# Side chain by side chain: a nanobody against ferredoxin

The target was ferredoxin, with this sequence: MAKYKIEHDRPGCIGCGACARACPENWEMAKDGKSKCKKTSISQEEYKCNKKAADGCPVNVIHIKDDKGKKII

The starting nanobody, numbered sequentially along its chain, was: EVQLVESGGGLVQPGGSLTLSCAASGSISSFEFVAWYRQAPGKKRELVAGIYSDGPLRYMDSVKGRFTISRDNAKNSVYLQMNSLRAEDTAVYYCAALLFHDDYKHYWGQGTLVTVSS

Predicted structure:
Amino acid sequence: MAKYKIEHDRPGCIGCGACARACPENWEMAKDGKSKCKKTSISQEEYKCNKKAADGCPVNVIHIKDDKGKKII
Amino acid sequence: EVQLVESGGGLVQPGGSLTLSCAASGSISSFEFVAWYRQAPGKKRELVAGIYSDGPLRYMDSVKGRFTISRDNAKNSVYLQMNSLRAEDTAVYYCAALLFHDDYKHYWGQGTLVTVSS
């Protein structure tokens, strides 16, 4: 069951690849040089990997909300 | 704890060359990603070139073949050799270093200005 939602302000992404290396299961580098996530609705078990991706973003464009819409990151 | 200081910026003519240096106040050998970014007036900061600790290099498309990133772990330094400079390369260039582990650490320098102009 999905517990969290990822919001990615992709236009602000600077293409460092930190998220794709931190969480390759859900993050990859796209052809335009910016990252993208594969799933925006994630389970509790998927949270830690995506949290590492969000925490490592030097421009803070990856955000995570809980299932009630509260911003966690 | 680690401070990054860029140097080597300046005024250069189109077609010219510059070497940027980034000196770290502490060890950078364990950083998982070291890179150069740039920001031109009115534009967003963008990746120019980067080195992952396991070897892979990254370059933005517009600088491939013209710019070369390198690092010297013994000197705690990162370099950007910029050749065949163009007016659109005018920007403030920033050094960055990232750690990918439990207490993420990421450091940015203050920037060095590169102006490419006749």

Every structure and binding outcome here was predicted by computer rather than measured.

## The CDR3 loop

The first candidate carried K105G, in the binder's CDR3 loop, and the substitution was predicted to be helpful. Lys105 had made no lasting contact with the target, and glycine only grazed the target's Pro58. The gains appeared nearby, where the binder's Leu98 now rested against the target's Cys16, and its His106 against the target's Val59. Removing the side chain may have given the loop the room or flexibility to settle closer. Gly105 was carried forward.

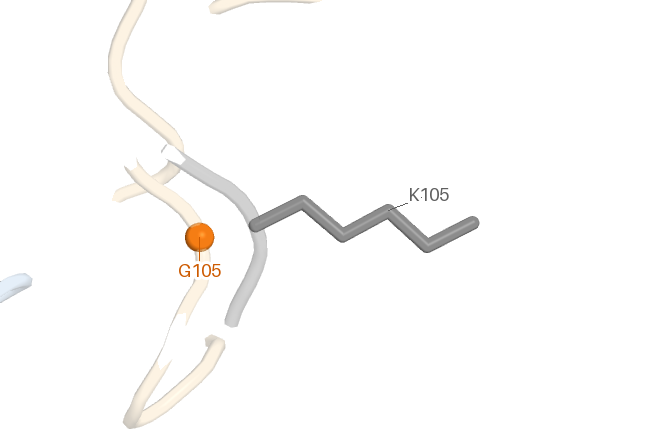
K105G, with the old binder laid onto the new pose, the old residue in gray and the new in orange; target residues, blue in other close-ups, are too distant to be drawn. Only one of the repeated predictions is pictured each time, with dashes for its possible hydrogen bonds; only those that persist from model to model count as bonds in the text.

Next door, H106D was predicted to be very harmful compared with the best design so far. His106 had leaned on the target's Val59, but with aspartate there, the nanobody could not be placed reliably on the target. That left no new contacts to inspect. One plausible reading is that a carboxylate, which is costly to strip of water, was a poor neighbor for a nonpolar valine.

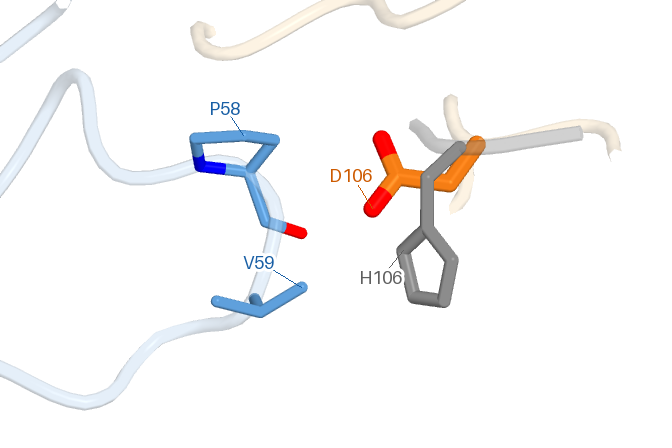
H106D, with the variant laid onto the earlier design's pose beside the target's Pro58 and Val59.

What about a larger aromatic ring in the same loop? F100W came out as harmful in the prediction. The binder's Phe100 had lain against Cys16, Ala18, Gly56 and Pro58 of the target, and tryptophan touched the same residues. The binder's Leu98 even gained a contact with Pro58. The contacts did not explain the setback, and phenylalanine stayed.

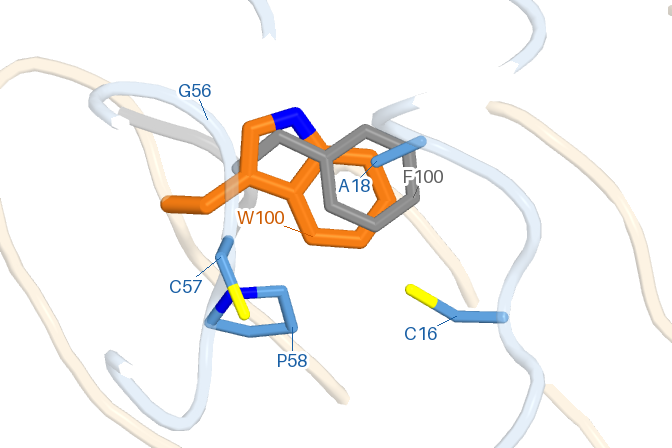
F100W among the target's Cys16, Ala18, Gly56, Cys57 and Pro58.

Back at position 106, the prediction for H106A was a helpful one. Where histidine had pressed on the target's Val59, alanine only brushed Val59 and Pro58, while the binder's Leu98 picked up packing against that proline. A small, uncharged side chain perhaps let the surrounding loop fit better, which could be worth more than the contact given up. Ala106 joined Gly105 in the best design so far.

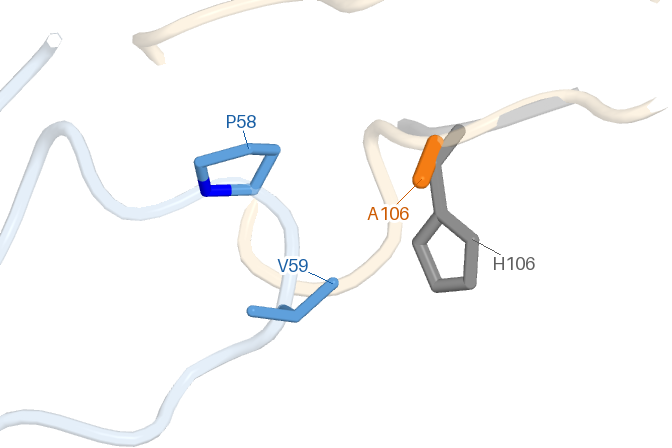
H106A beside the target's Pro58 and Val59.

The next candidate, F100Y, added just a hydroxyl to the ring, and it was predicted to be severely harmful. Phenylalanine had covered the target's Cys16, Ala18, Gly56 and Pro58, whereas the tyrosine version yielded no trustworthy model of the complex. Tyrosine and tryptophan both bring extra bulk and a polar group, and this largely nonpolar patch may have accommodated neither well.

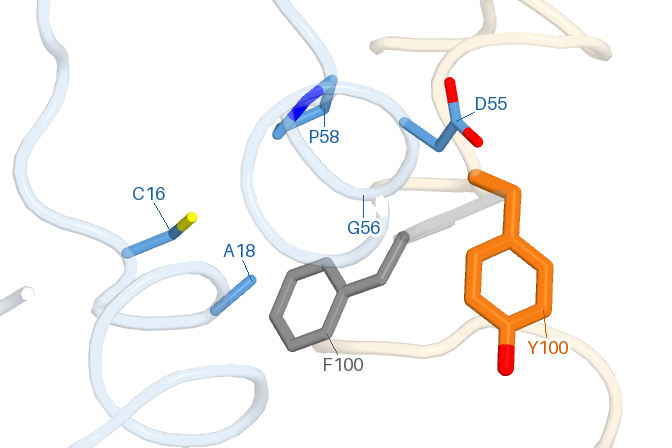
F100Y with the target's Cys16, Ala18, Asp55, Gly56 and Pro58.

## Position 52 in CDR2

Over in CDR2, Y52T was predicted to do great harm. The binder's Tyr52 had been doing two jobs, hydrogen bonding to the backbone of the target's Cys16 and lying against its Arg21. With threonine, no convincing bound arrangement emerged. Threonine also has a hydroxyl, but it probably lacked the reach to deliver it, and it offered no ring for the arginine to rest on.

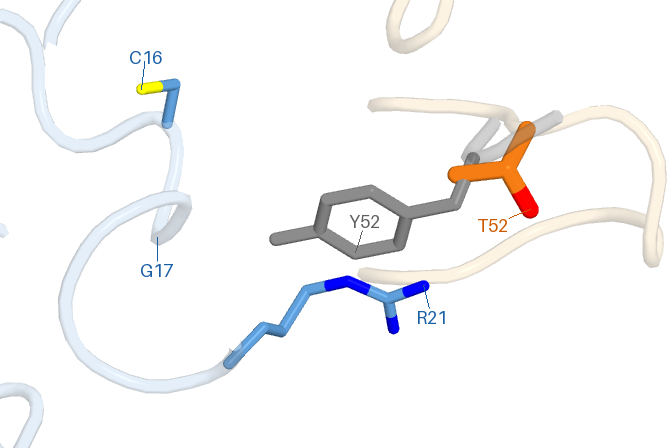
Y52T, with the variant laid onto the earlier design's pose near the target's Cys16, Gly17 and Arg21.

## CDR3 and the surface around the target's Pro58

G105M put a long, nonpolar side chain into CDR3, with a strongly harmful predicted effect. In the best design so far, Gly105 formed a hydrogen bond from its own backbone to that of the target's Pro58. With methionine, the placement of the whole binder became uncertain. Such a close approach between main chains may have depended on glycine's small size or its unusual freedom to bend.

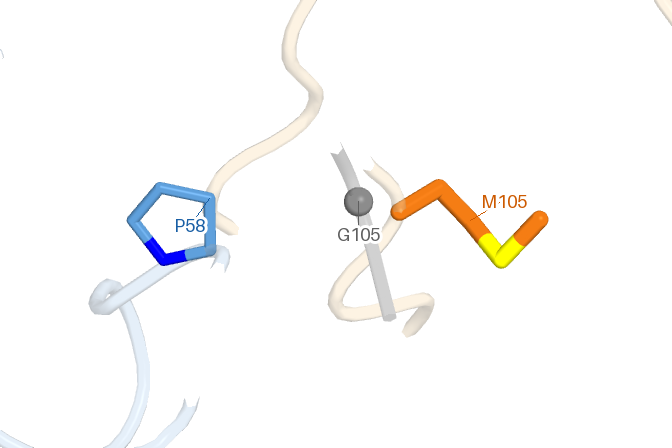
G105M beside the target's Pro58.

Near the beginning of the loop, L98V was predicted to be harmful. The binder's Leu98 had spanned Ile14, Cys16 and Pro58, bridging two loops of the target. Valine kept only Pro58, and the binder's Phe100 lost its own contact with that proline. Valine is hydrophobic too, but it is a carbon shorter and apparently could not cover the same ground.

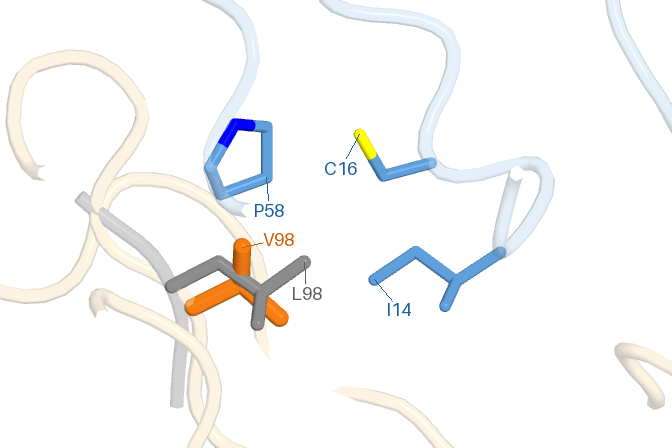
L98V with the target's Ile14, Cys16 and Pro58.

Then came a charge reversal in CDR3, D103R, which was predicted to be helpful. Asp103 had rested only on the target's Asn60, whereas arginine reached Asp55 and Ile73 as well. The binder's Tyr104 also gained a hydrogen bond to Asn60, and its Ala106 settled against the target's Pro58. Arginine's length likely supplied the extra packing, and a positive charge should sit more comfortably than a negative one near Asp55, although the modelled contact was not a salt bridge. Arg103 was kept, along with Gly105 and Ala106.

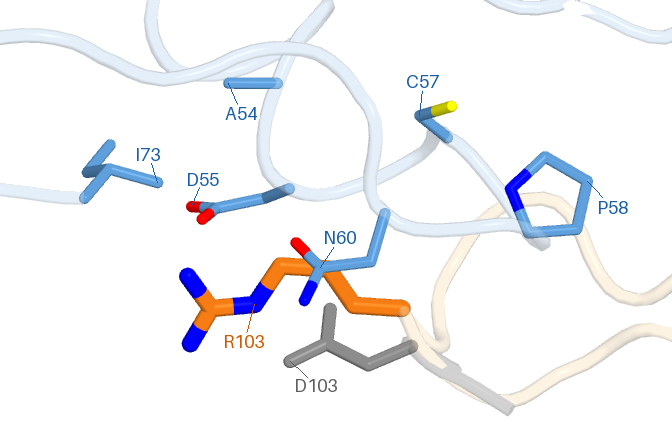
D103R among the target's Ala54, Asp55, Cys57, Pro58, Asn60 and Ile73.

L98I exchanged leucine for its isomer, and the predicted harm was large. Like valine, isoleucine held on to the target's Pro58 but let go of Ile14 and Cys16. The disturbance also spread through the binder. Phe100 and Ala106 came away from Pro58, and Arg58 lost its hydrogen bond to the Cys16 backbone, although Tyr52 gained packing on that cysteine. Valine and isoleucine both branch right next to the backbone, so leucine's more distant branch point may have been what suited this spot.

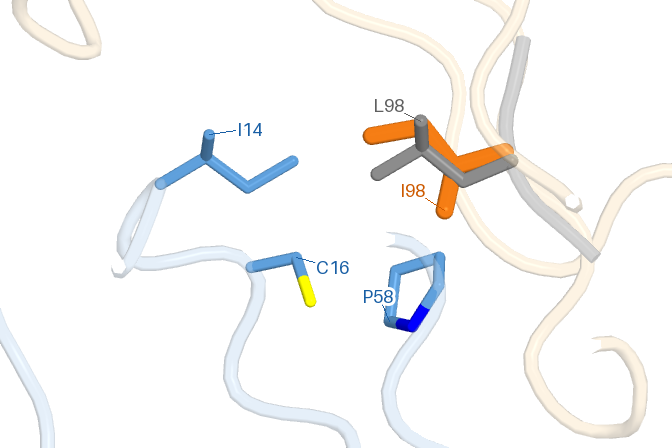
L98I with the target's Ile14, Cys16 and Pro58.

## Back to CDR2

Another candidate placed leucine at position 52, and this substitution, Y52L, was predicted to be highly harmful. Tyrosine's hydrogen bond to the target's Cys16 backbone and its contact with Arg21 were gone. The nanobody took up a different pose, with Leu52 against the target's Ile14. Neither a short polar side chain nor a purely hydrophobic one had replaced tyrosine, which suggested that ring and hydroxyl together helped orient the binder.

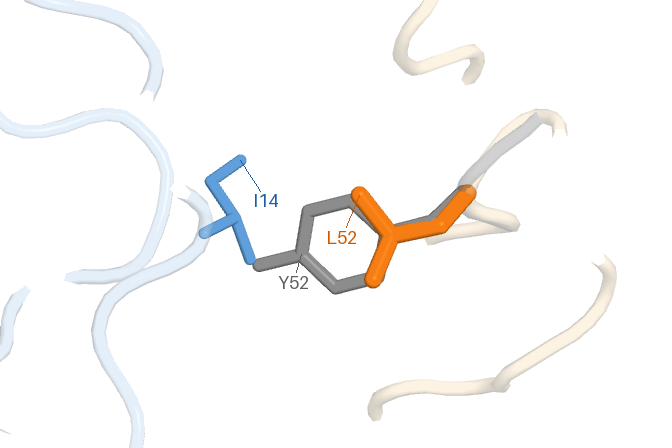
Y52L, with the old binder laid onto the new pose beside the target's Ile14.

## Along the CDR3 backbone

With G105F, an aromatic ring entered the loop, and the prediction was that it would be very harmful. Glycine's backbone hydrogen bond to the target's Pro58 gave way to a glancing touch. The binder's Tyr104 gained packing on the target's Asn60, but Leu98 parted from the target's Cys16 and Ala106 from its Pro58. The bulky ring seemed to have unseated part of the loop.

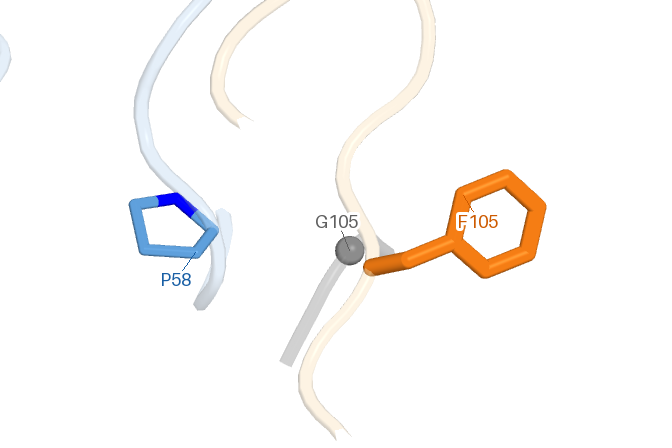
G105F beside the target's Pro58.

And a smaller, polar residue in the same place? G105N, too, was predicted to be strongly harmful. Yet asparagine preserved the backbone bond to the target's Pro58. The binder's Phe100 even gained contact with the target's Gly56, and its Asp102 and Arg103 formed backbone hydrogen bonds with the target's Asp55. These contacts did not account for the result. Strain in a loop shape suited to glycine was one possible cost.

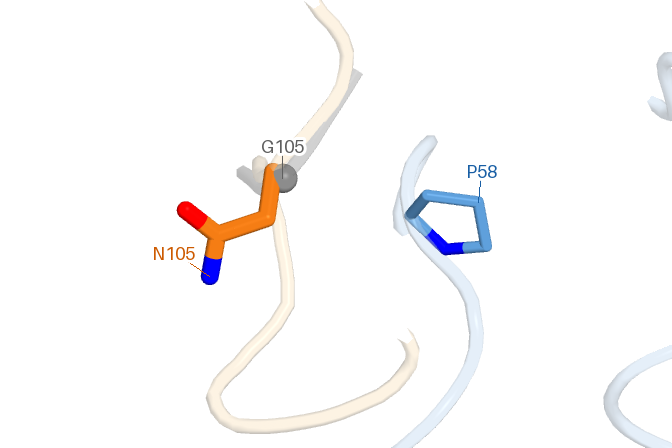
G105N beside the target's Pro58.

A few residues back along CDR3, D102Y was predicted to be harmful. Asp102 had only skimmed the target's Asp55, Cys57 and Pro58. Tyrosine packed against Asp55 and made a main-chain hydrogen bond with it, but the binder's Ala106 lost its packing on Pro58. A closer fit in one part of the loop may have come at the expense of another.

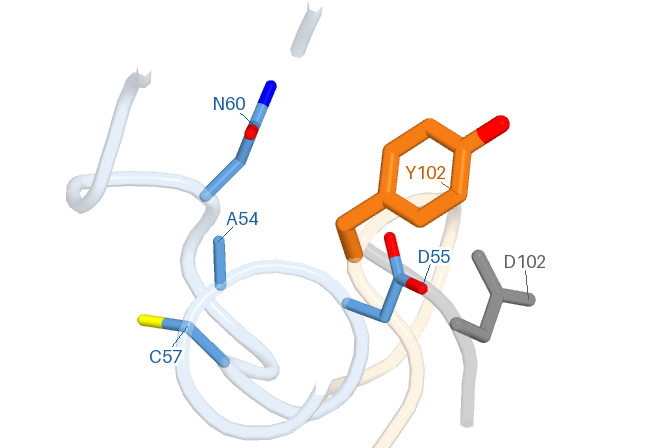
D102Y, with the old binder laid onto the new pose near the target's Ala54, Asp55, Cys57 and Asn60.

L99F enlarged the residue between the binder's Leu98 and Phe100, with a harmful predicted result. Leucine and phenylalanine alike made only faint contact with the target's Gly56 and Pro58. Nothing in the contacts revealed a cause, and Leu99 remained.

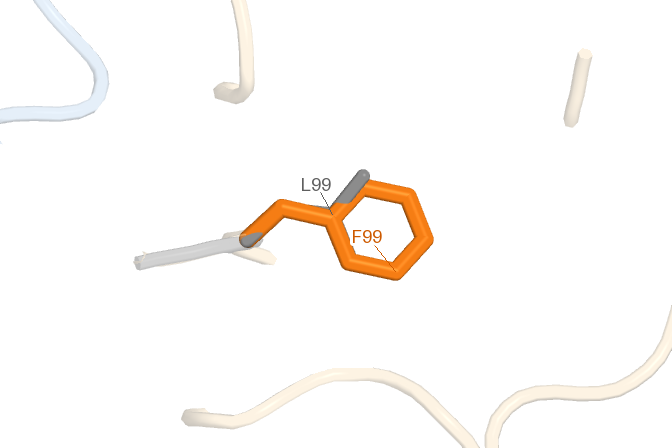
L99F, with no target residue near enough to be drawn.

G105K returned the starting lysine to the best design so far, and it was predicted to be severely harmful. The backbone bond to the target's Pro58 faded to a light touch. The binder's Arg103 came off the target's Asp55 and Asn60, and its Tyr104 lost the hydrogen bond to Asn60. New packing, by Phe100 on the target's Gly56 and by Tyr104 on Pro58, did not compensate. Nonpolar, aromatic, polar and charged replacements had now all fared badly here, suggesting that the trouble lay in having a sizable side chain at all.

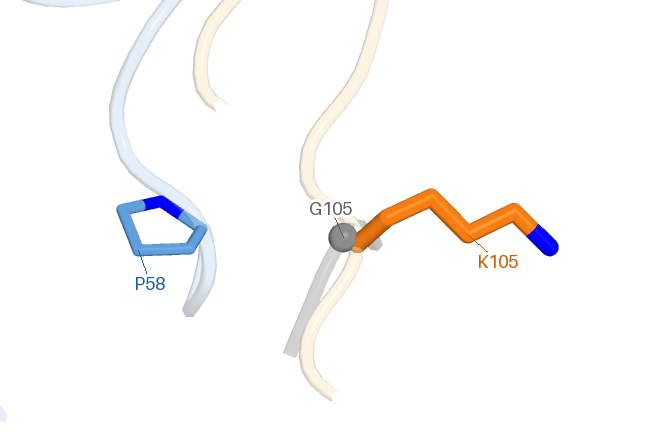
G105K beside the target's Pro58.

## Position 58 in CDR2

In the binder's CDR2, R58Y was predicted to do a great deal of harm. Arg58 had hydrogen bonded to the backbone of the target's Gly15 and Cys16, and with tyrosine no dependable pose was found. Arginine can donate hydrogen bonds to neighboring carbonyls from the end of a flexible chain, an arrangement that a lone hydroxyl on a rigid ring probably could not reproduce.

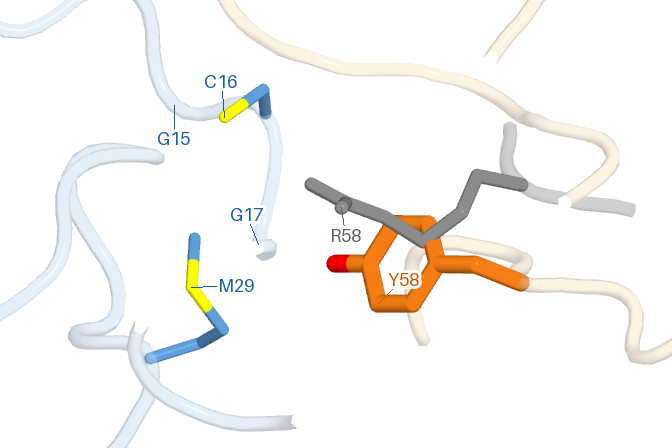
R58Y with the target's Gly15, Cys16, Gly17 and Met29.

## The whole interface

The best design overall was D103R/K105G/A106 in CDR3, that is, the substitutions D103R/K105G/H106A. Together they were predicted to be very helpful relative to the starting nanobody, and the interface was modelled with confidence.

Its sequence was: EVQLVESGGGLVQPGGSLTLSCAASGSISSFEFVAWYRQAPGKKRELVAGIYSDGPLRYMDSVKGRFTISRDNAKNSVYLQMNSLRAEDTAVYYCAALLFHDRYGAYWGQGTLVTVSS

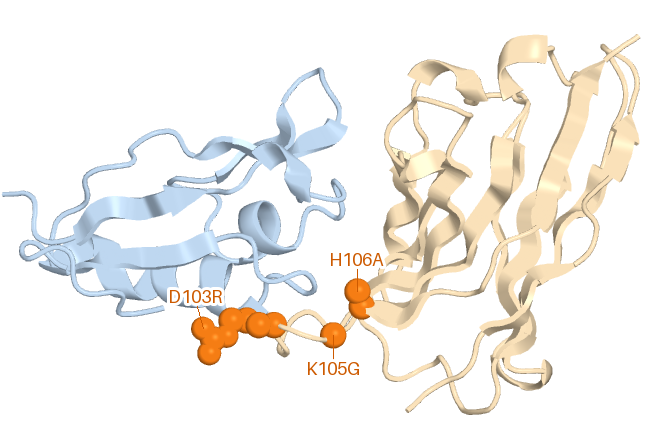
The whole final complex, with ferredoxin in pale blue, the nanobody in pale orange and the side chains that differ from the start as orange spheres.

So what did this ferredoxin want from a binder? At the center, the predictions favored precisely shaped hydrophobic side chains: leucine at binder position 98, spanning the target's Ile14, Cys16 and Pro58, and phenylalanine at 100, over Cys16, Ala18 and Pro58. Beside them, they favored glycine at 105 and alanine at 106, both of which bonded through their backbones to that of Pro58. At 103 they preferred a long, positive arginine reaching the target's Asp55, Asn60 and Ile73, with the binder's Tyr104 hydrogen bonding to Asn60.

In CDR2, the predictions favored keeping Tyr52 and Arg58, whose side chains could reach the target's backbone around Cys16. The modelled interface also included a salt bridge from the binder's Asp54 to the target's Arg21, with the binder's Phe33 against Cys16 and its framework residues Tyr37 and Trp108 against Ile14. Those supporting positions were never varied, nor was the binder's Lys44, which sat near the like-charged Lys34 of the target.

The predictions argued against replacing glycine at 105, placing aspartate at 106, branching next to the backbone at 98, enlarging the ring at 100, or introducing aromatic rings at 99 and 102. Above all, they favored a CDR3 that could lie close around the target's Pro58, with small residues where the backbones met and longer ones where there was surface to reach.